Changes to a nanobody against an EcsC family protein

The binder covers a largely helical surface on an EcsC family protein from Planctomycetota. This surface joins the end of one helix and the loop after it, a helix near the C-terminus, and the first few residues of the chain.

Target sequence: MNDESASSSSWLVHQWVIAGIISAGARFVPIPFVDEQVQKRCRRFVVQQTLVAHRSSLTSEDLASFYSTDSGCLGGCLGMVVRAPLKLLLFPIRKIVTIFTSVRGVPLEIMRTVLIGRTLDRYLETGWLSKTTLKEDGLPSRAMQMRTAFEIAYAQMDWRTLRAAMSDALGTVDQWKAAAVSGAQKVFAHNEEAVEQTESIPAIEASANKVQSVLKRSETLALFAEFDHRFDEAIQDLRKNVHP

Starting nanobody sequence: QVQLQESGGGLVQAGGSLRLSCAASGRTYEIFPMGWFRQAPGKEREFVATISLDGEKTYYTDSVKGRFTISRDNAKNTVYLQMNSLKPDDTAVYYCAAPRGATYFYYRPEEYNYWGQGTQVTVSS

Predicted structure:
């Protein structure tokens, strides 16, 4: 055994990071709701690459509920929170919120995208995810169980230090934002396969290298281990109240 | 709560074979890989083998490759260790273990929350 097989391959992590940067760049595209579609395509790319790395018989569609951009009710529930006389004033509330949080939200979107890949990678290694086992009597699908556990674990974490480190790292790369926007526009115009093509853009590659260096720090590895632990506990907790 | 019960240990002559069984109960068996560890007198507990839930991914410590085979029967919630061509150096207490989560470090004992009581394997020369 070796420690390299005990963690995701450097190439696969690189793919997750590139997708995360592109996904985060969608926040700066001045077209309504483009960010949600680009983010979905970037997440699909991450899932596809991770499935290929494991030679899994699963498709990204089999796991759609795991990586959906509908994070519980947050994205879809904004209109319901503000119901009656303010409907007109809240259109387009999602884009307004994105504008106010665009710079602050970039590291968080990268982190979420990477964690989607990392979590899938770990659970494919266990053998728990297969074509014949995704649906379970008396339980949500395993993809939905993973989605629920992801949101629980993510919400319990203190991401402030990592967010700052990633913001600082991206800030050292000239034109990273413009490159990420260009990549997001390409993904929007085509599909998730375009994410792979953005690797040739020098500012994207430089940004990915900077982000990967942050991800390799001992404090970041410890933080991801804490996330992993919370995720694994959440999966087990979801299954405790169901009897054979 | 997960409970693990090993069986199948005993005394065997060098070159012989034994098959260890680990009966598992609880939710951890249904999600995560399972492992076998061993501890010889005066030594630390060491990794022997692990198997993924679907049986498709198996890993072995170098000293047992080609001689030991890990397998599982999920209908019976049981993991097996078939030990062939046994050597006196294989003498140890063998433990079945279940991990605390989906770890990459399946060879590390500290990644495992649940342990059986152990079964003694003694290989005489």
């Amino acid at each position: 055994m070796n420690d390299e097989s005990a963690s995701s391959s450097s190439w696969l992590v690189h793919q997750w990071v590139i997708a995360g940067i592109i996904s985060a760049g969608a926040r700066f595209v001045p077209i309504p709701f483009v960010d949600e579609q680009v983010q979905k395509r970037c997440r699909r790319f991450v899932v596809q690459q991770t499935l290929v790395a494991h030679r899994s018989s699963l498709t990204s569609e089999d796991l759609a509920s795991f990586y959906s951009t509908d994070s519980g009710c947050l994205g879809g529930c904004l209109g319901m929170v503000v119901r009656a006389p303010l409907k007109l004033l809240l259109f387009p509330i999602r884009k307004i919120v994105t504008i106010f949080t665009s710079v602050r939200g970039v590291p968080l979107e990268i982190m979420r995208t990477v964690l989607i890949g990392r979590t899938l990678d770990r659970y494919l290694e266990t053998g728990w995810l297969s074509k014949t086992t995704l649906k379970e009597d008396g339980l949500p699908s395993r993809a939905m169980q993973m989605r629920t556990a992801f949101e629980i674990a993510y919400a319990q974490m203190d991401w402030r230090t990592l967010r700052a480190a990633m913001s600082d790292a991206l800030g050292t790369v000239d034109q990273w934002k413009a490159a990420a926007v260009s990549g997001a526009q390409k993904v929007f115009a085509h599909n998730e396969e375009a994410v792979e093509q953005t690797e040739s853009i020098p500012a994207i590659e430089a940004s990915a290298n900077k982000v990967q260096s942050v991800l390799k720090r001992s404090e970041t590895l410890a933080l991801f281990a804490e996330f992993d632990h919370r995720f694994d506990e959440a999966i087990q907790d979801l299954r405790k109240n169901v009897h054979p | 709560q997960v409970q693990l019960q090993e069986s199948g240990g005993g005394l065997v002559q060098a070159g012989g074979s034994l098959r260890l069984s680990c009966a598992a109960s609880g939710r951890t068996y249904e999600i995560f890989p399972m492992g076998w560890f061993r501890q010889a007198p005066g030594k630390e507990r060491e990794f022997v083998a692990t198997i993924s839930l679907d049986g498709e991914k198996t890993y072995y410590t170098d000293s047992v490759k080609g001689r030991f085979t890990i397998s599982r029967d999920n209908a019976k919630n049981t993991v097996y260790l078939q030990m062939n061509s046994l050597k006196p150096d294989d003498t140890a207490v063998y433990y079945c273990a279940a991990p605390r989560g989906a770890t990459y470090f399946y060879y590390r004992p500290e990644e495992y929350n649940y342990w059986g009581q152990g079964t003694q394997v003694t290989v005489s020369s």

Residues are numbered sequentially along each chain, with no antibody numbering scheme. All structures and binding outcomes here are computed predictions, not measurements.

At the start, the binder's CDR1 lies against target Tyr123, Trp128, Gln236 and Arg239. CDR2 follows target residues Leu124 to Trp128, and CDR3 reaches Asp121, Arg122, Asp232 and the N-terminus. Each mutant is made from the best design so far and compared with it.

1. If Ala102Asp is engineered into CDR3, the target is predicted to find the binder a far looser partner. Ala102 packs against target Arg122 and Tyr123, while its backbone hydrogen-bonds to Arg122 and Asp232. The mutant has no reliable pose. A carboxylate probably fits this close space poorly and may be repelled by Asp232. Ala102 stays.

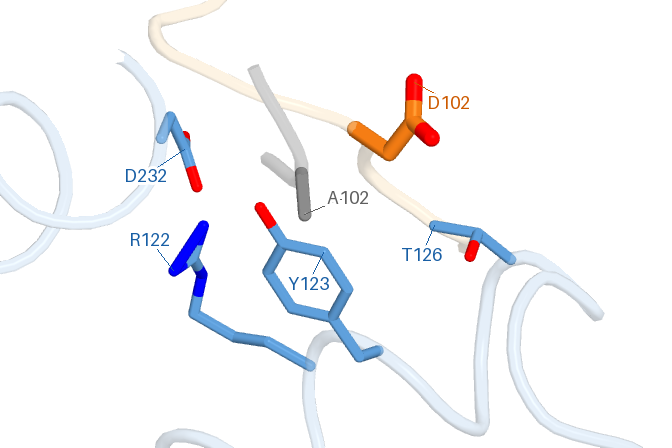
Ala102Asp beside target Arg122, Tyr123 and Asp232, with the old side chain gray, the new one orange and target residues blue. Dashes in these pictures mark polar contacts in a single prediction; the description keeps to bonds found in a majority of the models.

2. With Gly101Asn, the predicted affinity falls steeply. Gly101, also in CDR3, only grazes target Asp232, yet the mutant cannot be placed with confidence. The loop may need glycine's backbone freedom, or may lack room for a side chain here. Gly101 stays.

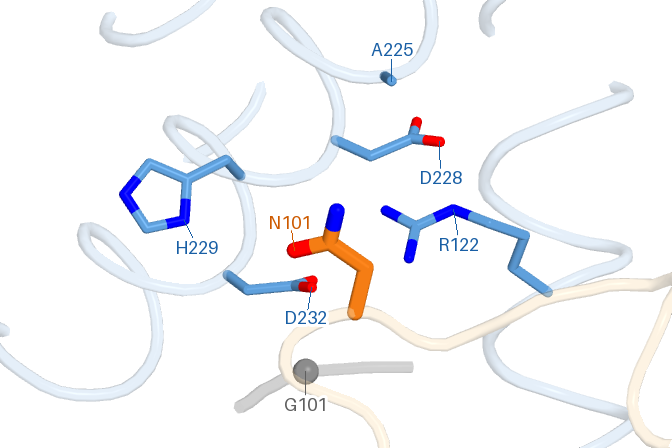
Gly101Asn near target Arg122, His229 and Asp232.

3. Once Ser52Ile, Tyr59Asp and Tyr107Arg are introduced, the nanobody becomes a much weaker binder in the prediction, with no trustworthy pose. In CDR2, Ser52 skims target Glu125 to Gly127, and Tyr59 hydrogen-bonds to Glu125. In CDR3, Tyr107 rests on target Met1 and Ala6 and hydrogen-bonds to Asp3. Aspartate at 59 would put like charges together, but the changes cannot be judged separately. All are dropped.

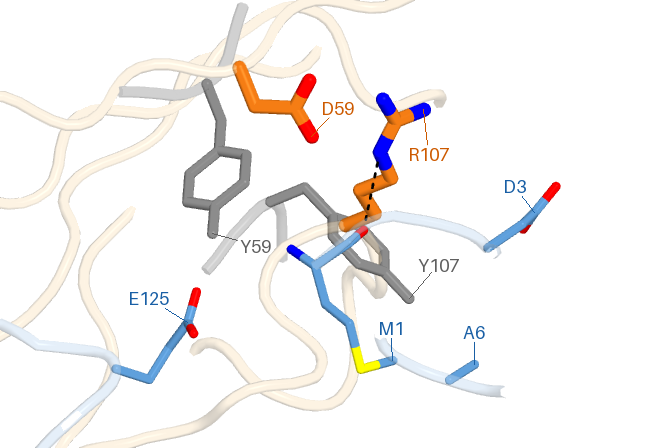
Tyr107Arg and Tyr59Asp with target Met1, Asp3, Ala6 and Glu125.

4. Note on Phe32Gly, Ser52Gly and Tyr106Leu: predicted binding goes down sharply, and no dependable pose emerges. Phe32 in CDR1 packs against target Tyr123 and Gln236, whereas Ser52 and CDR3's Tyr106 make only glancing contacts. Removing the ring at 32 plausibly leaves a hollow, though the other changes may contribute. None is kept.

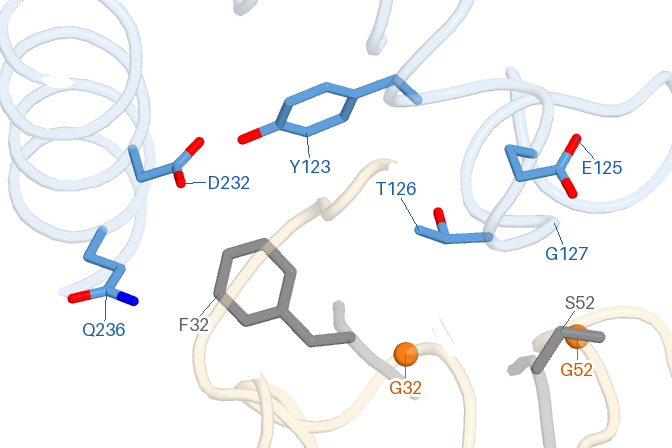
Phe32Gly and Ser52Gly with target Tyr123, Glu125, Thr126, Gly127 and Gln236.

5. The variant with Thr28Asp, Phe32Leu and Tyr106Phe is predicted to bind the target far worse, and its placement is uncertain. Thr28 in CDR1 has no lasting target contact, and Tyr106 just brushes target Ser5. Leucine may be a poor substitute for the flat ring that meets target Tyr123, but nothing isolates that change. The starting design stands.

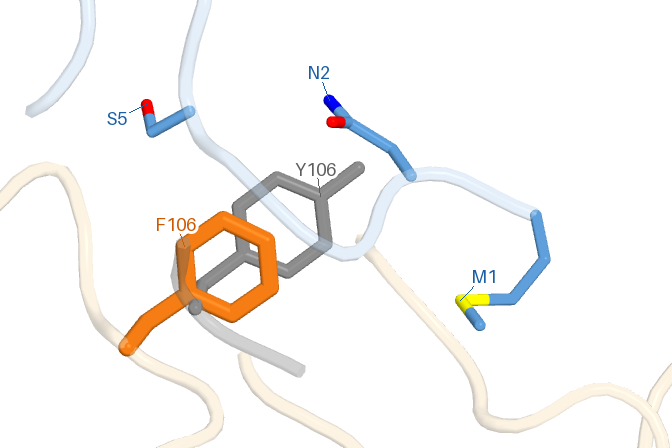
Tyr106Phe near target Met1, Asn2 and Ser5.

6. Predicted affinity for the target after Leu53Ile: improved. This CDR2 residue keeps its backbone-to-backbone hydrogen bond with target Thr126 and its packing on Trp128, but no longer packs on Gly127. Binder Phe32 gains contact with target Asp232, while binder Phe47 and Tyr107 leave target Met1, and Tyr107 loses its bond to Asp3. These shifts do not clearly explain the gain. The mutant becomes the best design so far.

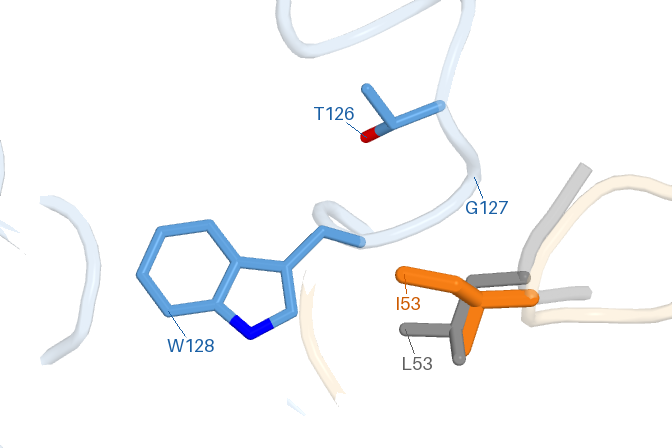
Leu53Ile against target Thr126, Gly127 and Trp128.

7. If Glu30Leu and Ser52Glu are engineered in, the target is expected to find this binder a much looser partner. Glu30 in CDR1 lightly touches target Trp128 and Arg239, and Ser52 lies by target Glu125 to Gly127. No convincing pose remains. Leucine may forfeit an attraction to Arg239, and glutamate at 52 may crowd the loop or repel Glu125. Both changes are discarded.

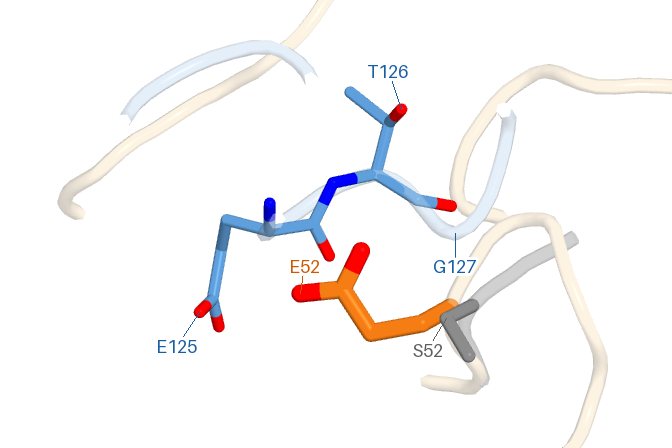
Ser52Glu, with the mutant laid onto the earlier design's pose, beside target Glu125, Thr126 and Gly127.

8. With Thr28His, Ile53Leu and Tyr106Phe, the computed affinity falls. Thr28 packs on target Gln236 in the best design so far, and histidine only grazes it. Leu53 regains target Gly127, and residue 106 trades a faint touch on target Thr126 for packing on Met1. Binder Tyr59 and Tyr104 add packing on target Glu125 and Arg118, respectively, so the contacts give no clear reason for the decline. The Ile53 design is retained.

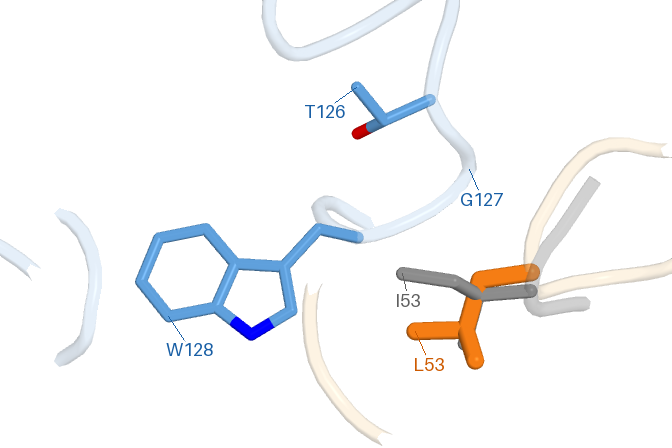
Ile53Leu beside target Thr126, Gly127 and Trp128.

9. Once Arg27Leu, Phe32Tyr and Tyr104Arg are introduced, the nanobody becomes a tighter binder in the prediction. In CDR1, residue 27 gives up target His243 and packs on Lys240. Tyr32 keeps a ring against target Tyr123 and Gln236 and now hydrogen-bonds to both. In CDR3, Tyr104 hydrogen-bonds to target Asp121, whereas Arg104 forms salt bridges with Asp121 and Glu125 and hydrogen-bonds to His54 and the Ala6 backbone. Binder Ile31 loses packing on target Ile235 and Gln236. A positive charge suits this acidic patch, and a hydroxyl suits the polar groups around position 32, but no single change can take the credit. All three are carried forward.

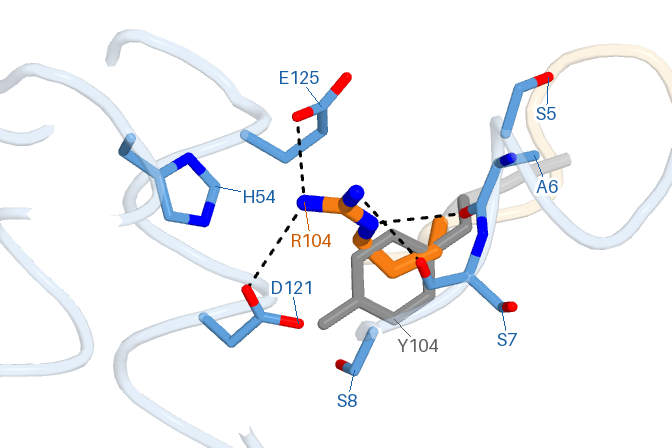
Tyr104Arg among target Ala6, Ser7, His54, Asp121 and Glu125.

10. Note on Tyr107Pro: predicted binding goes down greatly. In the best design so far, Tyr107 again packs on target Met1 and Ala6 and hydrogen-bonds to Asp3. The mutant finds no credible pose. Proline removes both ring and hydroxyl and restricts the backbone, which may distort CDR3. Tyr107 stays.

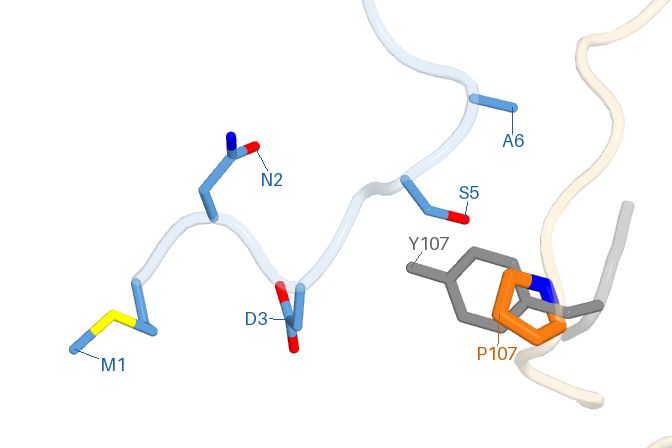
Tyr107Pro near target Met1, Asp3 and Ala6.

11. The variant with Leu27Asn, Lys57Arg and Tyr106Ala is modelled as binding the target much worse, without a reliable pose. Leu27 packs on target Lys240. Lys57 in CDR2 hydrogen-bonds to the backbone of target Leu124, and both it and Tyr106 lie against Glu125. Asparagine and alanine offer less packing surface, and arginine keeps the charge with a bulkier tip, so any of them could be responsible. None is kept.

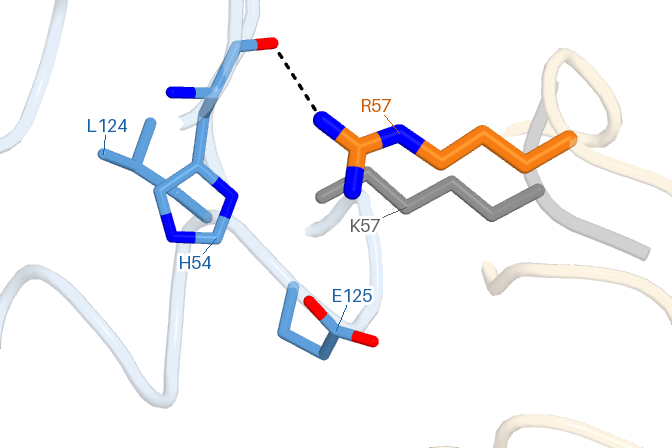
Lys57Arg with target His54, Leu124 and Glu125.

12. Predicted affinity for the target after Phe105Leu: greatly reduced. Phe105 in CDR3 packs on target Ser7, while leucine merely brushes Ala6 and Glu125. Its neighbours lose contacts too: Arg104 its hydrogen bond to target His54, and Tyr106 its packing on Glu125. The ring probably helps hold this stretch of CDR3 in place. Phe105 stays.

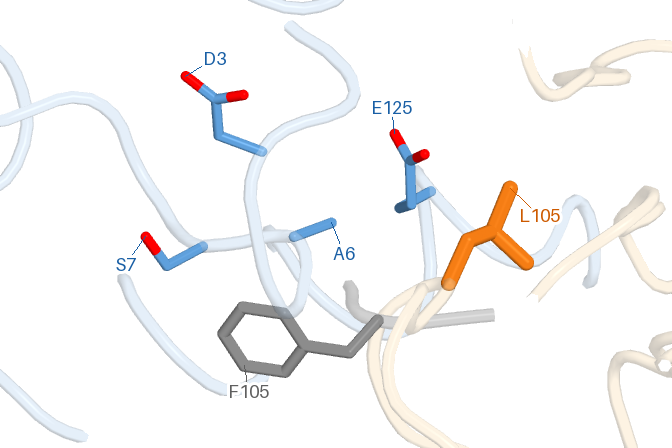
Phe105Leu near target Ala6, Ser7 and Glu125.

13. If Leu27Val and Asp54Gln are engineered in, the target is predicted to find the binder a far looser partner, and no pose can be trusted. The shorter valine may not reach target Lys240. Asp54 in CDR2 sits against target Gly127, where a longer, neutral side chain may fit less well. The two effects cannot be separated, and both changes are dropped.

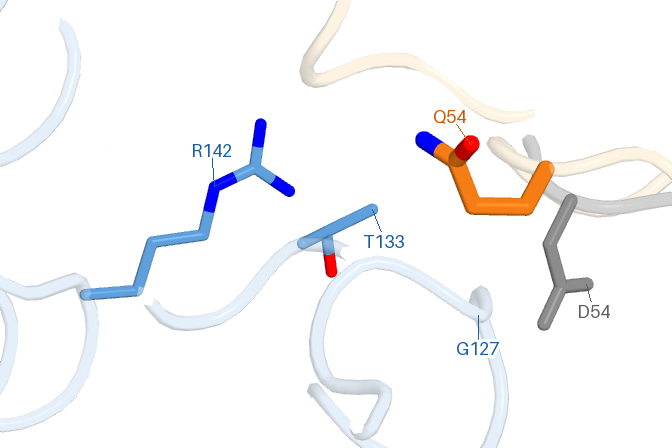
Asp54Gln near target Gly127, Thr133 and Arg142.

14. With Thr28His and Ile53Leu, the predicted affinity rises. Thr28 has no persistent contact in this background, and His28 just touches target Gln236. Both isoleucine and leucine at 53 now bond to the target Thr126 backbone and pack on Gly127 and Trp128, while binder Arg104 loses its bond to target His54. The contacts do not explain the gain. The same pair fared worse in mutant 8, so either Tyr106Phe there or the different background may account for the contrast. Both changes are kept.

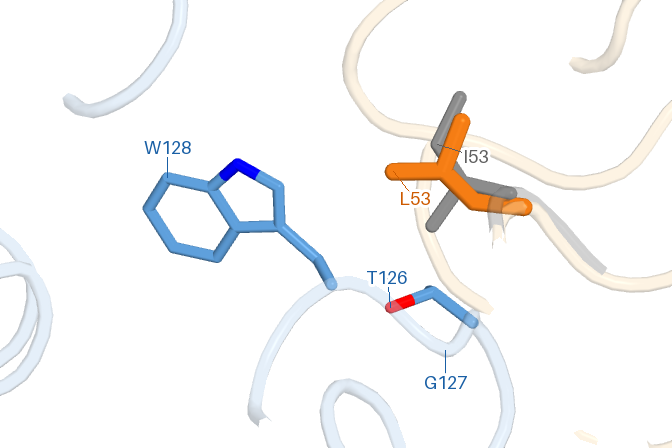
Ile53Leu with target Thr126, Gly127 and Trp128.

Mutant 14 is the best design overall. It differs from the start by Arg27Leu, Thr28His, Phe32Tyr and Tyr104Arg, is predicted to bind far better, and has a confidently modelled interface.

Final nanobody sequence: QVQLQESGGGLVQAGGSLRLSCAASGLHYEIYPMGWFRQAPGKEREFVATISLDGEKTYYTDSVKGRFTISRDNAKNTVYLQMNSLKPDDTAVYYCAAPRGATRFYYRPEEYNYWGQGTQVTVSS

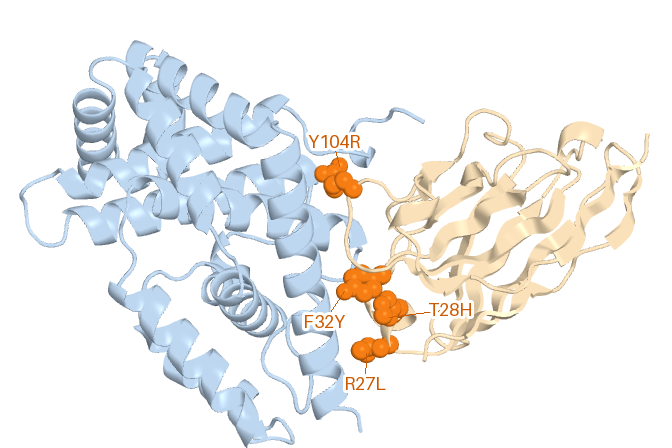
The whole final complex, with the target pale blue, the binder pale orange and side chains that differ from the start as orange spheres.

The predictions favor a binder that grips the target from Asp121 to Trp128, along with the helix carrying Asp232 and Gln236. Backbone hydrogen bonds from binder positions 53, 100 and 102 anchor it. Position 53 suits leucine or isoleucine against target Trp128, and the clearest single-change evidence favors Gly101, a small Ala102, and aromatic rings at 105 and 107 facing the target's N-terminus.

With less certainty, because they come from grouped changes, the predictions favor Arg104 between target Asp121 and Glu125, Tyr32 against target Tyr123 and Gln236, and Leu27 by target Lys240. Binder Lys57, Tyr59 and Tyr106 complete the surround of target Glu125, and Ser52 and Asp54 remain beside the target's loop.

The changes to avoid are asparagine at 101, aspartate at 102, leucine at 105 and proline at 107. Mutants that remove the ring at 32, replace Ser52 or add an acid near target Glu125 also fare poorly in the predictions, though always alongside other changes.